Fimbrin CH domain and a nanobody: what each mutation is predicted to do at the interface

The nanobody covers a patch on the target where two helices and nearby loops meet. One part of the patch is greasy, with polar asparagines around it. Another carries acidic side chains, with a basic one close by. The target is the calponin-homology domain of fimbrin from Schizosaccharomyces pombe; fimbrin is an actin-bundling protein. All structures and effects here are computed, not measured: each effect comes from comparing how a structure prediction model rates the interfaces.

Target sequence: EEERREFIKHINSVLAGDPDVGSRVPINTETFEFFDQCKDGLILSKLINDSVPDTIDERVLNKQRNNKPLDNFKCIENNNVVINSAKAMGGISITNIGAGDILEGREHLILGLVWQIIRRGL
Starting binder sequence: QVQLAESGGGLVQPGGSLRLSCSASGGIDDFELMGWYRQAPGKQRELVASIYDGYRTITNYADSVKGRFTISRDNVEKRVYLEMNNLKPEDTAVYYCNALRGTTTYWGQGTQVTVSS

Backbone model:
Amino acid sequence: EEERREFIKHINSVLAGDPDVGSRVPINTETFEFFDQCKDGLILSKLINDSVPDTIDERVLNKQRNNKPLDNFKCIENNNVVINSAKAMGGISITNIGAGDILEGREHLILGLVWQIIRRGL
Amino acid sequence: QVQLAESGGGLVQPGGSLRLSCSASGGIDDFELMGWYRQAPGKQRELVASIYDGYRTITNYADSVKGRFTISRDNVEKRVYLEMNNLKPEDTAVYYCNALRGTTTYWGQGTQVTVSS
Repeated sequence: EEERREFIKHINSVLAGDPDVGSRVPINTETFEFFDQCKDGLILSKLINDSVPDTIDERVLNKQRNNKPLDNFKCIENNNVVINSAKAMGGISITNIGAGDILEGREHLILGLVWQIIRRGL
Repeated sequence: QVQLAESGGGLVQPGGSLRLSCSASGGIDDFELMGWYRQAPGKQRELVASIYDGYRTITNYADSVKGRFTISRDNVEKRVYLEMNNLKPEDTAVYYCNALRGTTTYWGQGTQVTVSS
């Protein structure tokens, strides 16, 4: 719980003003909305690029248009980019988390990935 | 080689109902994400509904079909269904089943749905 709040505070700080997700921050640190926000893969993709610049070519990501949520196929495409990019970064152990787990909002798996991404950028 | 097969299309009057079915040649167990797209003449193919069946089940629907269409998956019969109710002329299209395995998307041949008086 304290770790979840600290990760969300960090994400809110580094993604403020981002052209694609900046309107979605600050994410409420006192609720579990963060996991819903992660489902489309955009928050995590931006976090990866903050930790290790230019890891993901953001032009390949599916982004919202007209304030419509992304469908399951577009979310999974983004989440595959997240998982494959994290595997390629080094220093991150991708075990027991896949693109579907991000779509499902599986809290402990997402938090473990977030921790590793943030740590990699330190 | 995976082959998807759609069935259940046809001609129906406005307000009517149809149930589309999709199967795969090796079964559907390996596909956690399956869906239905449609393409009307002169229009781009659009998502109608999707169903993700992993640890949890997550469905999506296009705004134009919410409340009228229901996607479901039957793991015993190894089929994905699209139940279409209160059909409108604008629902007229070729309907395609699709499925994702890994990063590869598979498509069926399509089934025609025509809603006309």

Numbering runs sequentially along each chain, so it isn't a standard antibody scheme. In the starting model, binder L33 (CDR1) packs against target N72, F73 and I76. In CDR2, binder S50 hydrogen-bonds to target N72 and lies against target F73, while binder Y52 reaches target G100, L103 and E104. Binder N98, L100 and T103 (CDR3) sit over target F73, I76 and N80 respectively. Each candidate below is built on the parent sequence, meaning the best design so far.

1. The first candidate is G35R+S50T+L100A+G102D. In the parent sequence, binder S50 bonds to target N72 and packs on target F73, and binder L100 packs on target I76. Binder G35 and G102 only graze target F73 and N80. In comparison to the parent sequence, the binder carrying all four mutations shows a large predicted loss of affinity for the target, so the parent stays. The model can't place this variant reliably, so there are no new contacts to read. Swapping glycine for bulky, charged arginine beside target F73 may be part of the problem, but the four changes can't be separated.

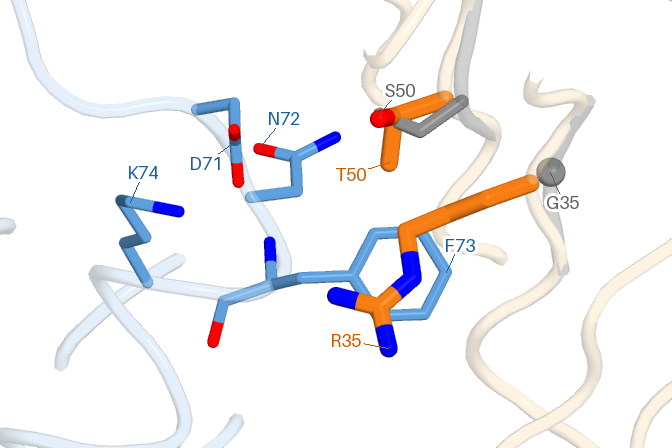
Gray is the old side chain, orange the new one and blue the target: S50T and G35R, laid onto the earlier design's pose, near target D71, N72, F73 and K74. Here and below, any dashes link polar atoms that lie close in one sampled model; a bond that most other predictions lack is treated as absent in the text.

2. Next is G54Y, in CDR2. Binder G54 has no side chain and makes only slight contact with target E104. As a result of G54Y, predicted affinity decreases sharply, and the parent is kept. The pose is again unreliable. A plausible reading is that tyrosine adds bulk here without a charge to answer the acidic target E104.

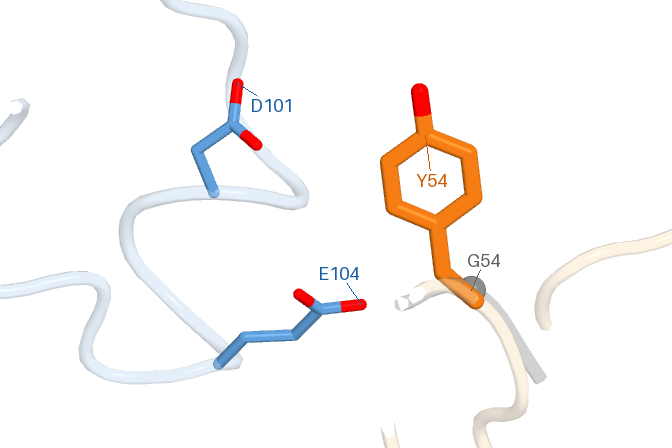
G54Y beside target D101 and E104.

3. This candidate is S50R, also in CDR2. Binder S50 is the small residue that hydrogen-bonds to target N72 and packs on target F73. The verdict on S50R is strongly reduced binding, by prediction, and the parent doesn't change. No trustworthy pose comes out, so the fate of the N72 bond is unknown. Arginine is far larger than serine, and the likely trouble is room.

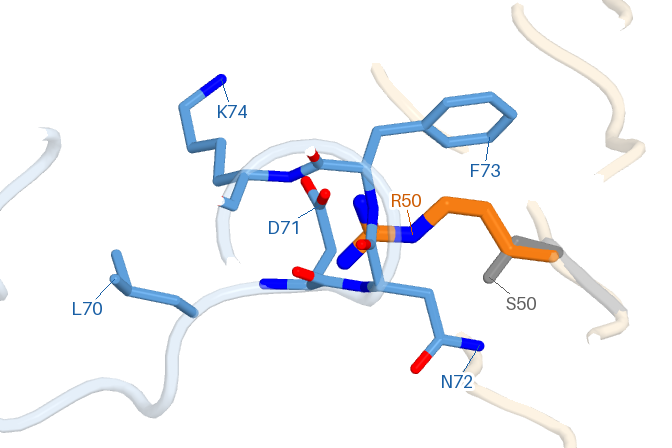
S50R, laid onto the earlier design's pose, near target L70, D71, N72, F73 and K74.

4. Now N98Y, in CDR3. Binder N98 packs on target F73. With N98Y, binding is predicted to weaken greatly, and the parent sequence remains in place. One might expect an aromatic ring to suit target F73, but the model finds no dependable arrangement, and the contacts don't explain why.

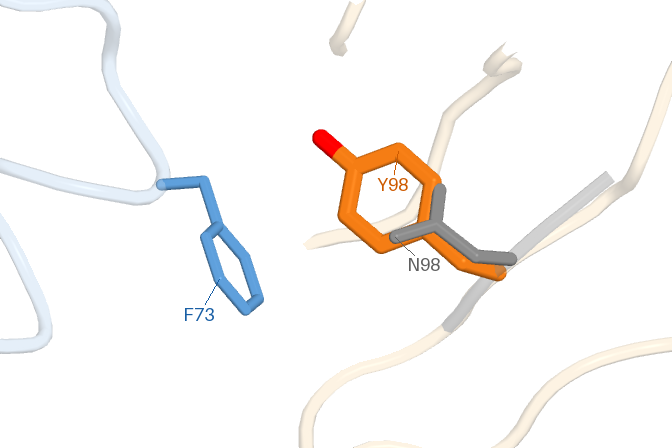
N98Y beside target F73.

5. Back to CDR2 position 54, this time with G54R. As before, the glycine offers target E104 almost nothing. Outcome of G54R: it is predicted to stabilize the complex with the target, and it becomes the new parent. Binder R54 forms salt bridges with target D101 and E104, though it also sits near the like-charged target R106. Binder Y55 now packs on target E104, but the backbone hydrogen bonds from binder Y55 and R56 to that residue are lost. The new charge pairing probably outweighs those losses.

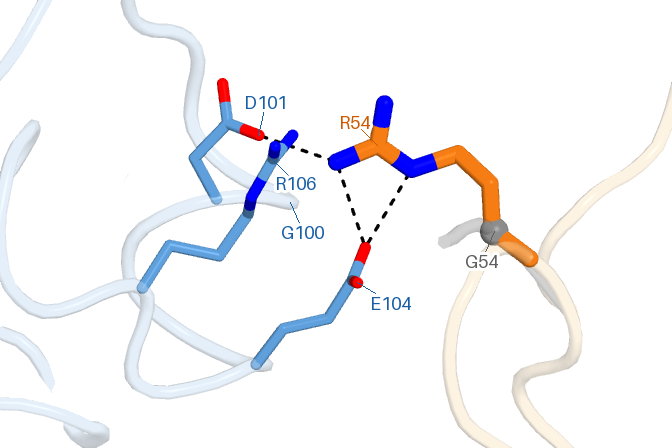
G54R among target G100, D101, E104 and R106.

6. Y52W swaps one CDR2 aromatic for a larger one. Binder Y52 packs on target G100, L103 and E104 and hydrogen-bonds to E104. In comparison to the parent sequence, the binder carrying Y52W shows a predicted gain in affinity for the target, and the mutation is carried forward. Binder W52 keeps all of those contacts and adds target I76, while the backbone bonds from binder Y55 and R56 to target E104 return. The wider nonpolar surface of tryptophan likely helps.

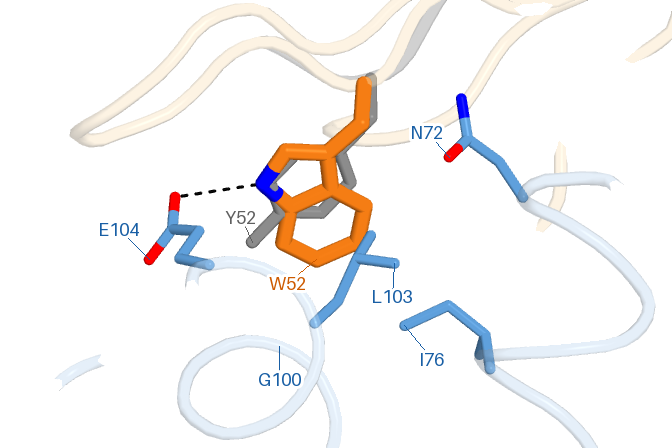
Y52W over target N72, I76, G100, L103 and E104.

7. M34T is a CDR1 change. Binder M34 lies at the edge of the interface, with only marginal contact to target F73. As a result of M34T, predicted affinity holds, and the parent is retained. Binder T34 has the same marginal contact, so there is probably little here to gain or lose.

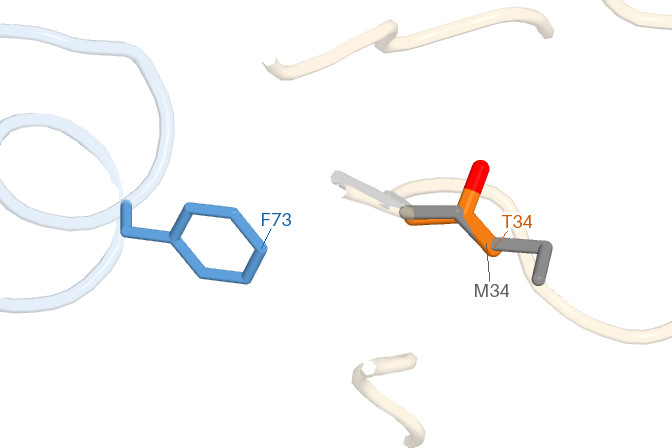
M34T near target F73.

8. Four mutations arrive together: D30G+Y55R+N98R+L100M. Binder D30 (CDR1) has no steady target contact. Binder Y55 makes a backbone hydrogen bond to target E104 and packs on E104 and R106. Binder N98 packs on target F73, and binder L100 on target F73 and I76. The verdict on the set is improved binding, as predicted, and all four are carried forward. Binder R98 keeps target F73 and adds a salt bridge with target E77, while binder M100 also reaches E77. Binder R55 keeps its old contacts but sits near like-charged target R106. Binder G102 gains a backbone hydrogen bond to target N80; binder R56 loses its backbone bond to E104. The E77 salt bridge is an attractive explanation, but nothing isolates it from the other changes.

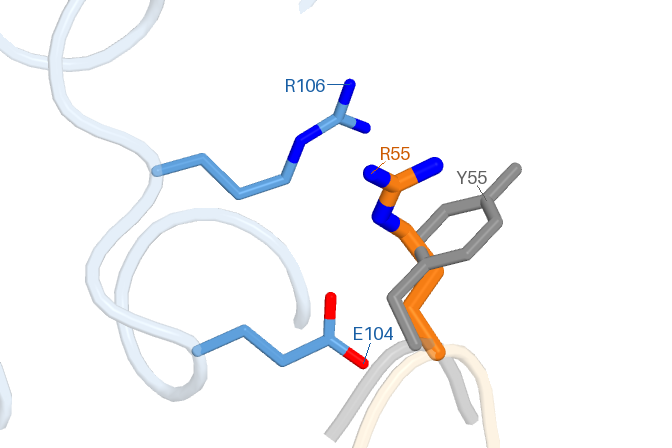
Y55R near target E104 and R106.

9. R54K keeps the positive charge but changes its carrier. Binder R54 has salt bridges with target D101 and E104. With R54K, binding is predicted to hold steady, so the parent is unchanged. Binder K54 makes only light contact with target E104, and both salt bridges disappear from the model. Perhaps a positive charge near this acidic pair is enough, even without close pairing.

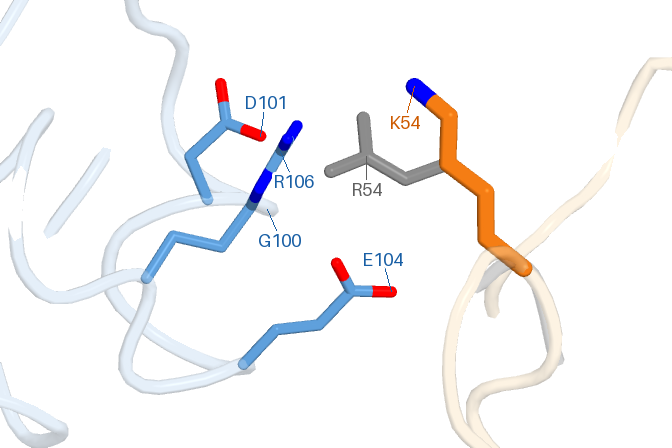
R54K among target G100, D101, E104 and R106.

10. I58Y sits at the end of CDR2. Binder I58 makes a backbone hydrogen bond to target N72 and packs on target L103. Outcome of I58Y: it is predicted to leave the complex with the target unchanged, and the parent stays. Binder Y58 keeps both contacts and adds target E104, and binder R56 regains its backbone bond to E104. Binder N60, however, no longer packs on target N72. The gains and the loss may roughly cancel.

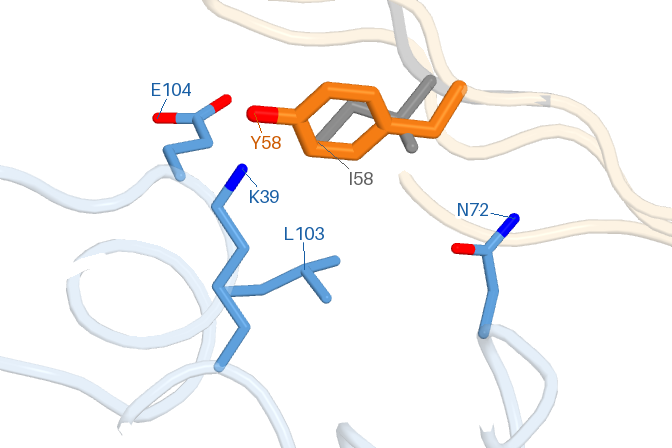
I58Y near target K39, N72, L103 and E104.

11. M34S returns to the CDR1 position that only brushes target F73. In comparison to the parent sequence, the binder carrying M34S shows no predicted change in affinity for the target, and it isn't adopted. Binder S34 brushes F73 just as lightly, which fits a position on the margin of the interface.

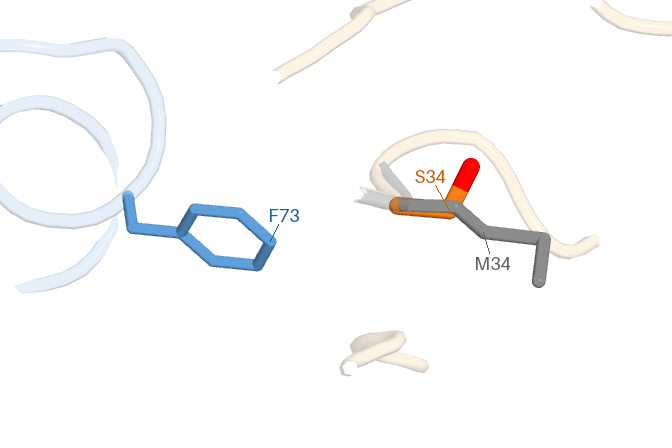
M34S near target F73.

12. T103V is in CDR3, where binder T103 packs on target N80. As a result of T103V, affinity is predicted to hold, and the parent remains. Binder V103 packs on N80 too. The two side chains are similar in size, and the threonine hydroxyl makes no modelled hydrogen bond to the target that could be lost.

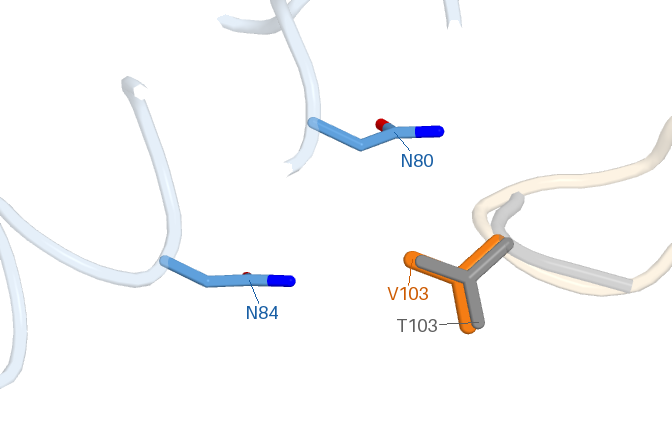
T103V beside target N80 and N84.

13. S50Q puts a longer polar side chain at the CDR2 position that bonds to target N72 and packs on target F73. The verdict on S50Q is greatly reduced binding, again by prediction, and the parent is kept. Oddly, binder Q50 makes more local contacts: it packs on target D71, N72 and F73 and hydrogen-bonds to both the side chain and backbone of N72. Meanwhile binder L47 loses target F73, I58 loses L103 and N60 loses D71. The longer side chain probably disturbs its neighbors.

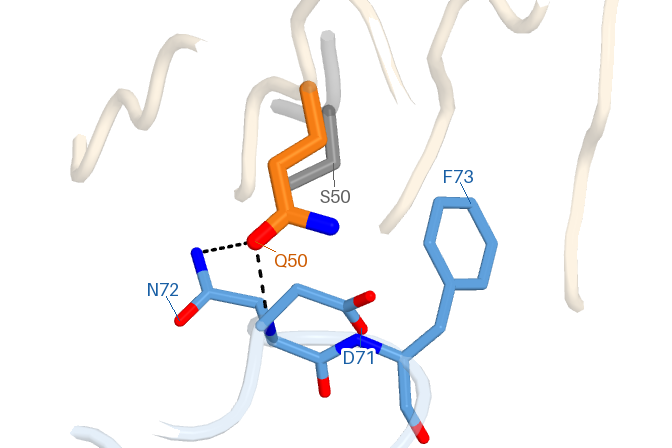
S50Q among target D71, N72 and F73.

14. This candidate combines L33Y+I51R+R54G+I58H. Binder L33 packs on target N72, F73 and I76, binder I51 grazes target N72, and binder R54 has salt bridges with target D101 and E104. Binder I58 has its backbone bond to target N72 and packs on L103. With this set, binding is predicted to weaken greatly, and the parent stands. The pose isn't reliable. Removing the charge at binder 54 is a likely contributor, but the blame can't be divided.

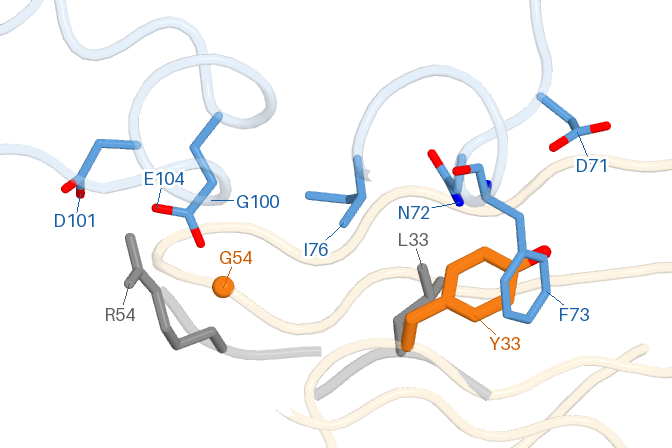
L33Y and R54G, laid onto the earlier design's pose, near target D71, N72, F73, I76, G100, D101 and E104.

15. G35I tests CDR1 position 35 alone. Binder G35 just touches target F73. Outcome of G35I: it is predicted to destabilize the complex with the target severely, and the parent is retained. There is no dependable pose to inspect. Isoleucine is nonpolar, so charge can't be the objection; added bulk is the likelier one.

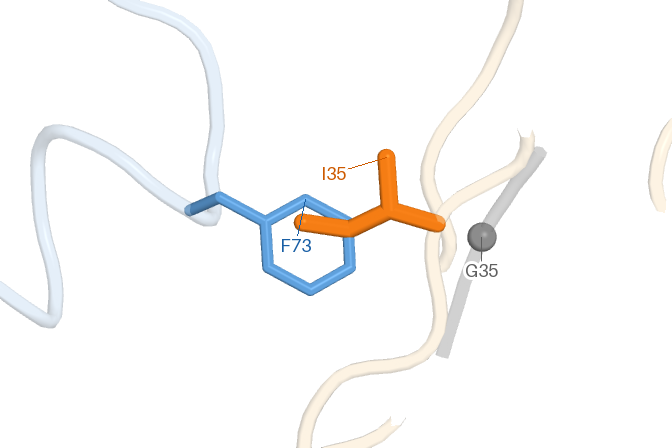
G35I, laid onto the earlier design's pose, near target F73.

16. L33F exchanges one greasy CDR1 side chain for another. Binder L33 packs on target N72, F73 and I76. In comparison to the parent sequence, the binder carrying L33F shows a large predicted loss of affinity for the target, and it is dropped. Binder F33 touches the same three residues, and binder I58 gains packing on target E104. But the hydrogen bonds to target N72 from binder S50, from the I58 backbone and between the N60 and N72 side chains all vanish. The bulkier ring may shift the loops that hold N72.

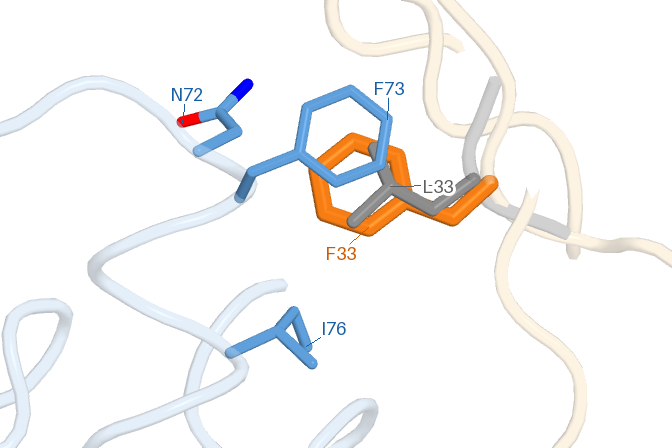
L33F over target N72, F73 and I76.

17. Here the group is I51E+R54Y+R55Q+M100D. Binder I51 grazes target N72, and binder R54 pairs with target D101 and E104. Binder R55 has a backbone bond to E104 and packs on E104 and R106, while binder M100 packs on target F73, I76 and E77. As a result of the four mutations, predicted affinity decreases sharply, and the parent stays. Binder Y54 only skims E104, Q55 keeps just its backbone bond, and D100 keeps only F73. Binder G102 and T103 also lose target N80. Giving up positive charge near acidic residues and greasy surface near F73 and I76 probably hurts, in unknown shares.

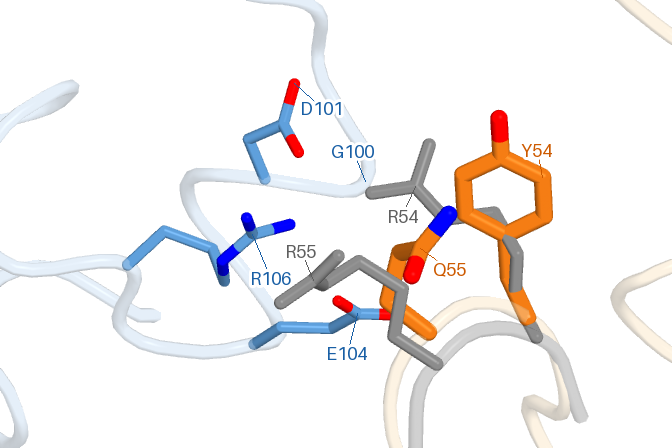
R55Q and R54Y among target G100, D101, E104 and R106.

18. The last candidate is W52Y+R55K+R98K+G102D. Binder W52 packs on target I76, G100, L103 and E104 and hydrogen-bonds to E104. Binder R55 contacts target E104 and R106, R98 packs on F73 and pairs with E77, and G102 has a backbone bond to N80. The verdict on this set is reduced binding, by prediction, and the parent is kept. Binder Y52 loses I76, K55 loses its E104 contacts, and K98 keeps F73 but not the E77 salt bridge. Binder D102 keeps its backbone bond. The lost packing and pairing fit the result, though no single mutation can be singled out.

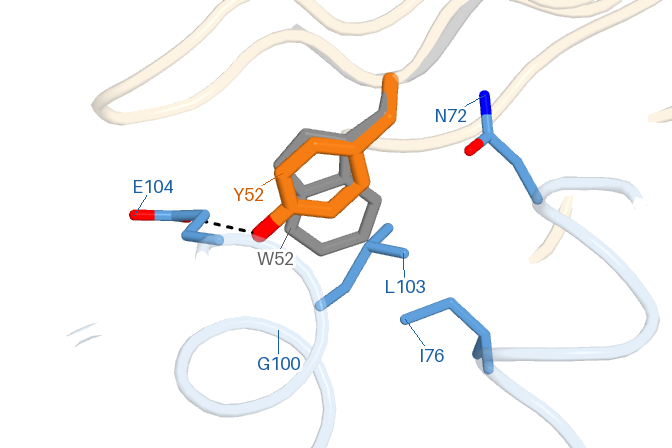
W52Y over target N72, I76, G100, L103 and E104.

The best design overall is therefore the one reached with D30G+Y55R+N98R+L100M, on top of G54R and Y52W. It is predicted to bind far better than the starting design.

Final binder sequence: QVQLAESGGGLVQPGGSLRLSCSASGGIDGFELMGWYRQAPGKQRELVASIWDRRRTITNYADSVKGRFTISRDNVEKRVYLEMNNLKPEDTAVYYCRAMRGTTTYWGQGTQVTVSS

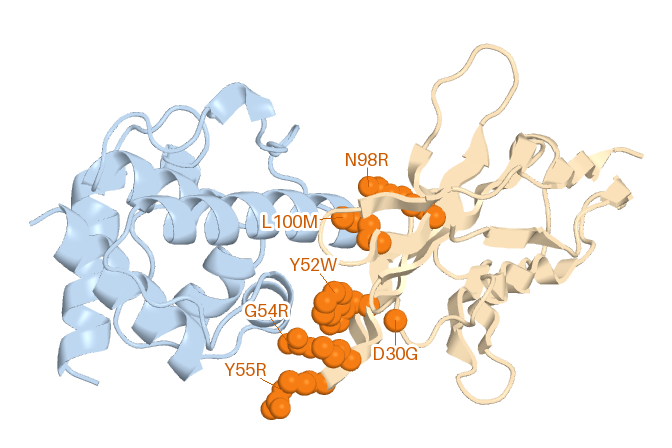
The whole final complex, with the target pale blue, the binder pale orange and the side chains that differ from the start as orange spheres.

So what does this target want from a binder? The predictions favor a compact, greasy center over target F73 and I76, with exact bonding to target N72 beside it. Keep binder L33, since even phenylalanine costs a lot. Keep serine at binder 50, where the longer arginine and glutamine both fail badly; threonine was only seen within a losing group. Leave glycine at binder 35, because isoleucine alone is heavily penalized.

Around target D101 and E104, the predictions favor a positive charge at binder 54. Arginine improves on glycine, lysine does about as well as arginine, and tyrosine does badly. At binder 52, a large aromatic that can also hydrogen-bond to E104 suits the site, with tryptophan ahead of tyrosine.

In CDR3, arginine at binder 98 and methionine at 100 look sensible near target F73, I76 and E77, but they came in as part of a group, so their separate worth is unproven. The same goes for arginine at binder 55. Tyrosine at 98 is best avoided.

Binder 34, 58 and 103 are more forgiving: threonine or serine at 34, tyrosine at 58 and valine at 103 are all predicted to be neutral. They are reasonable places to adjust other properties, while bulk at 35 and 50 is the main thing to avoid.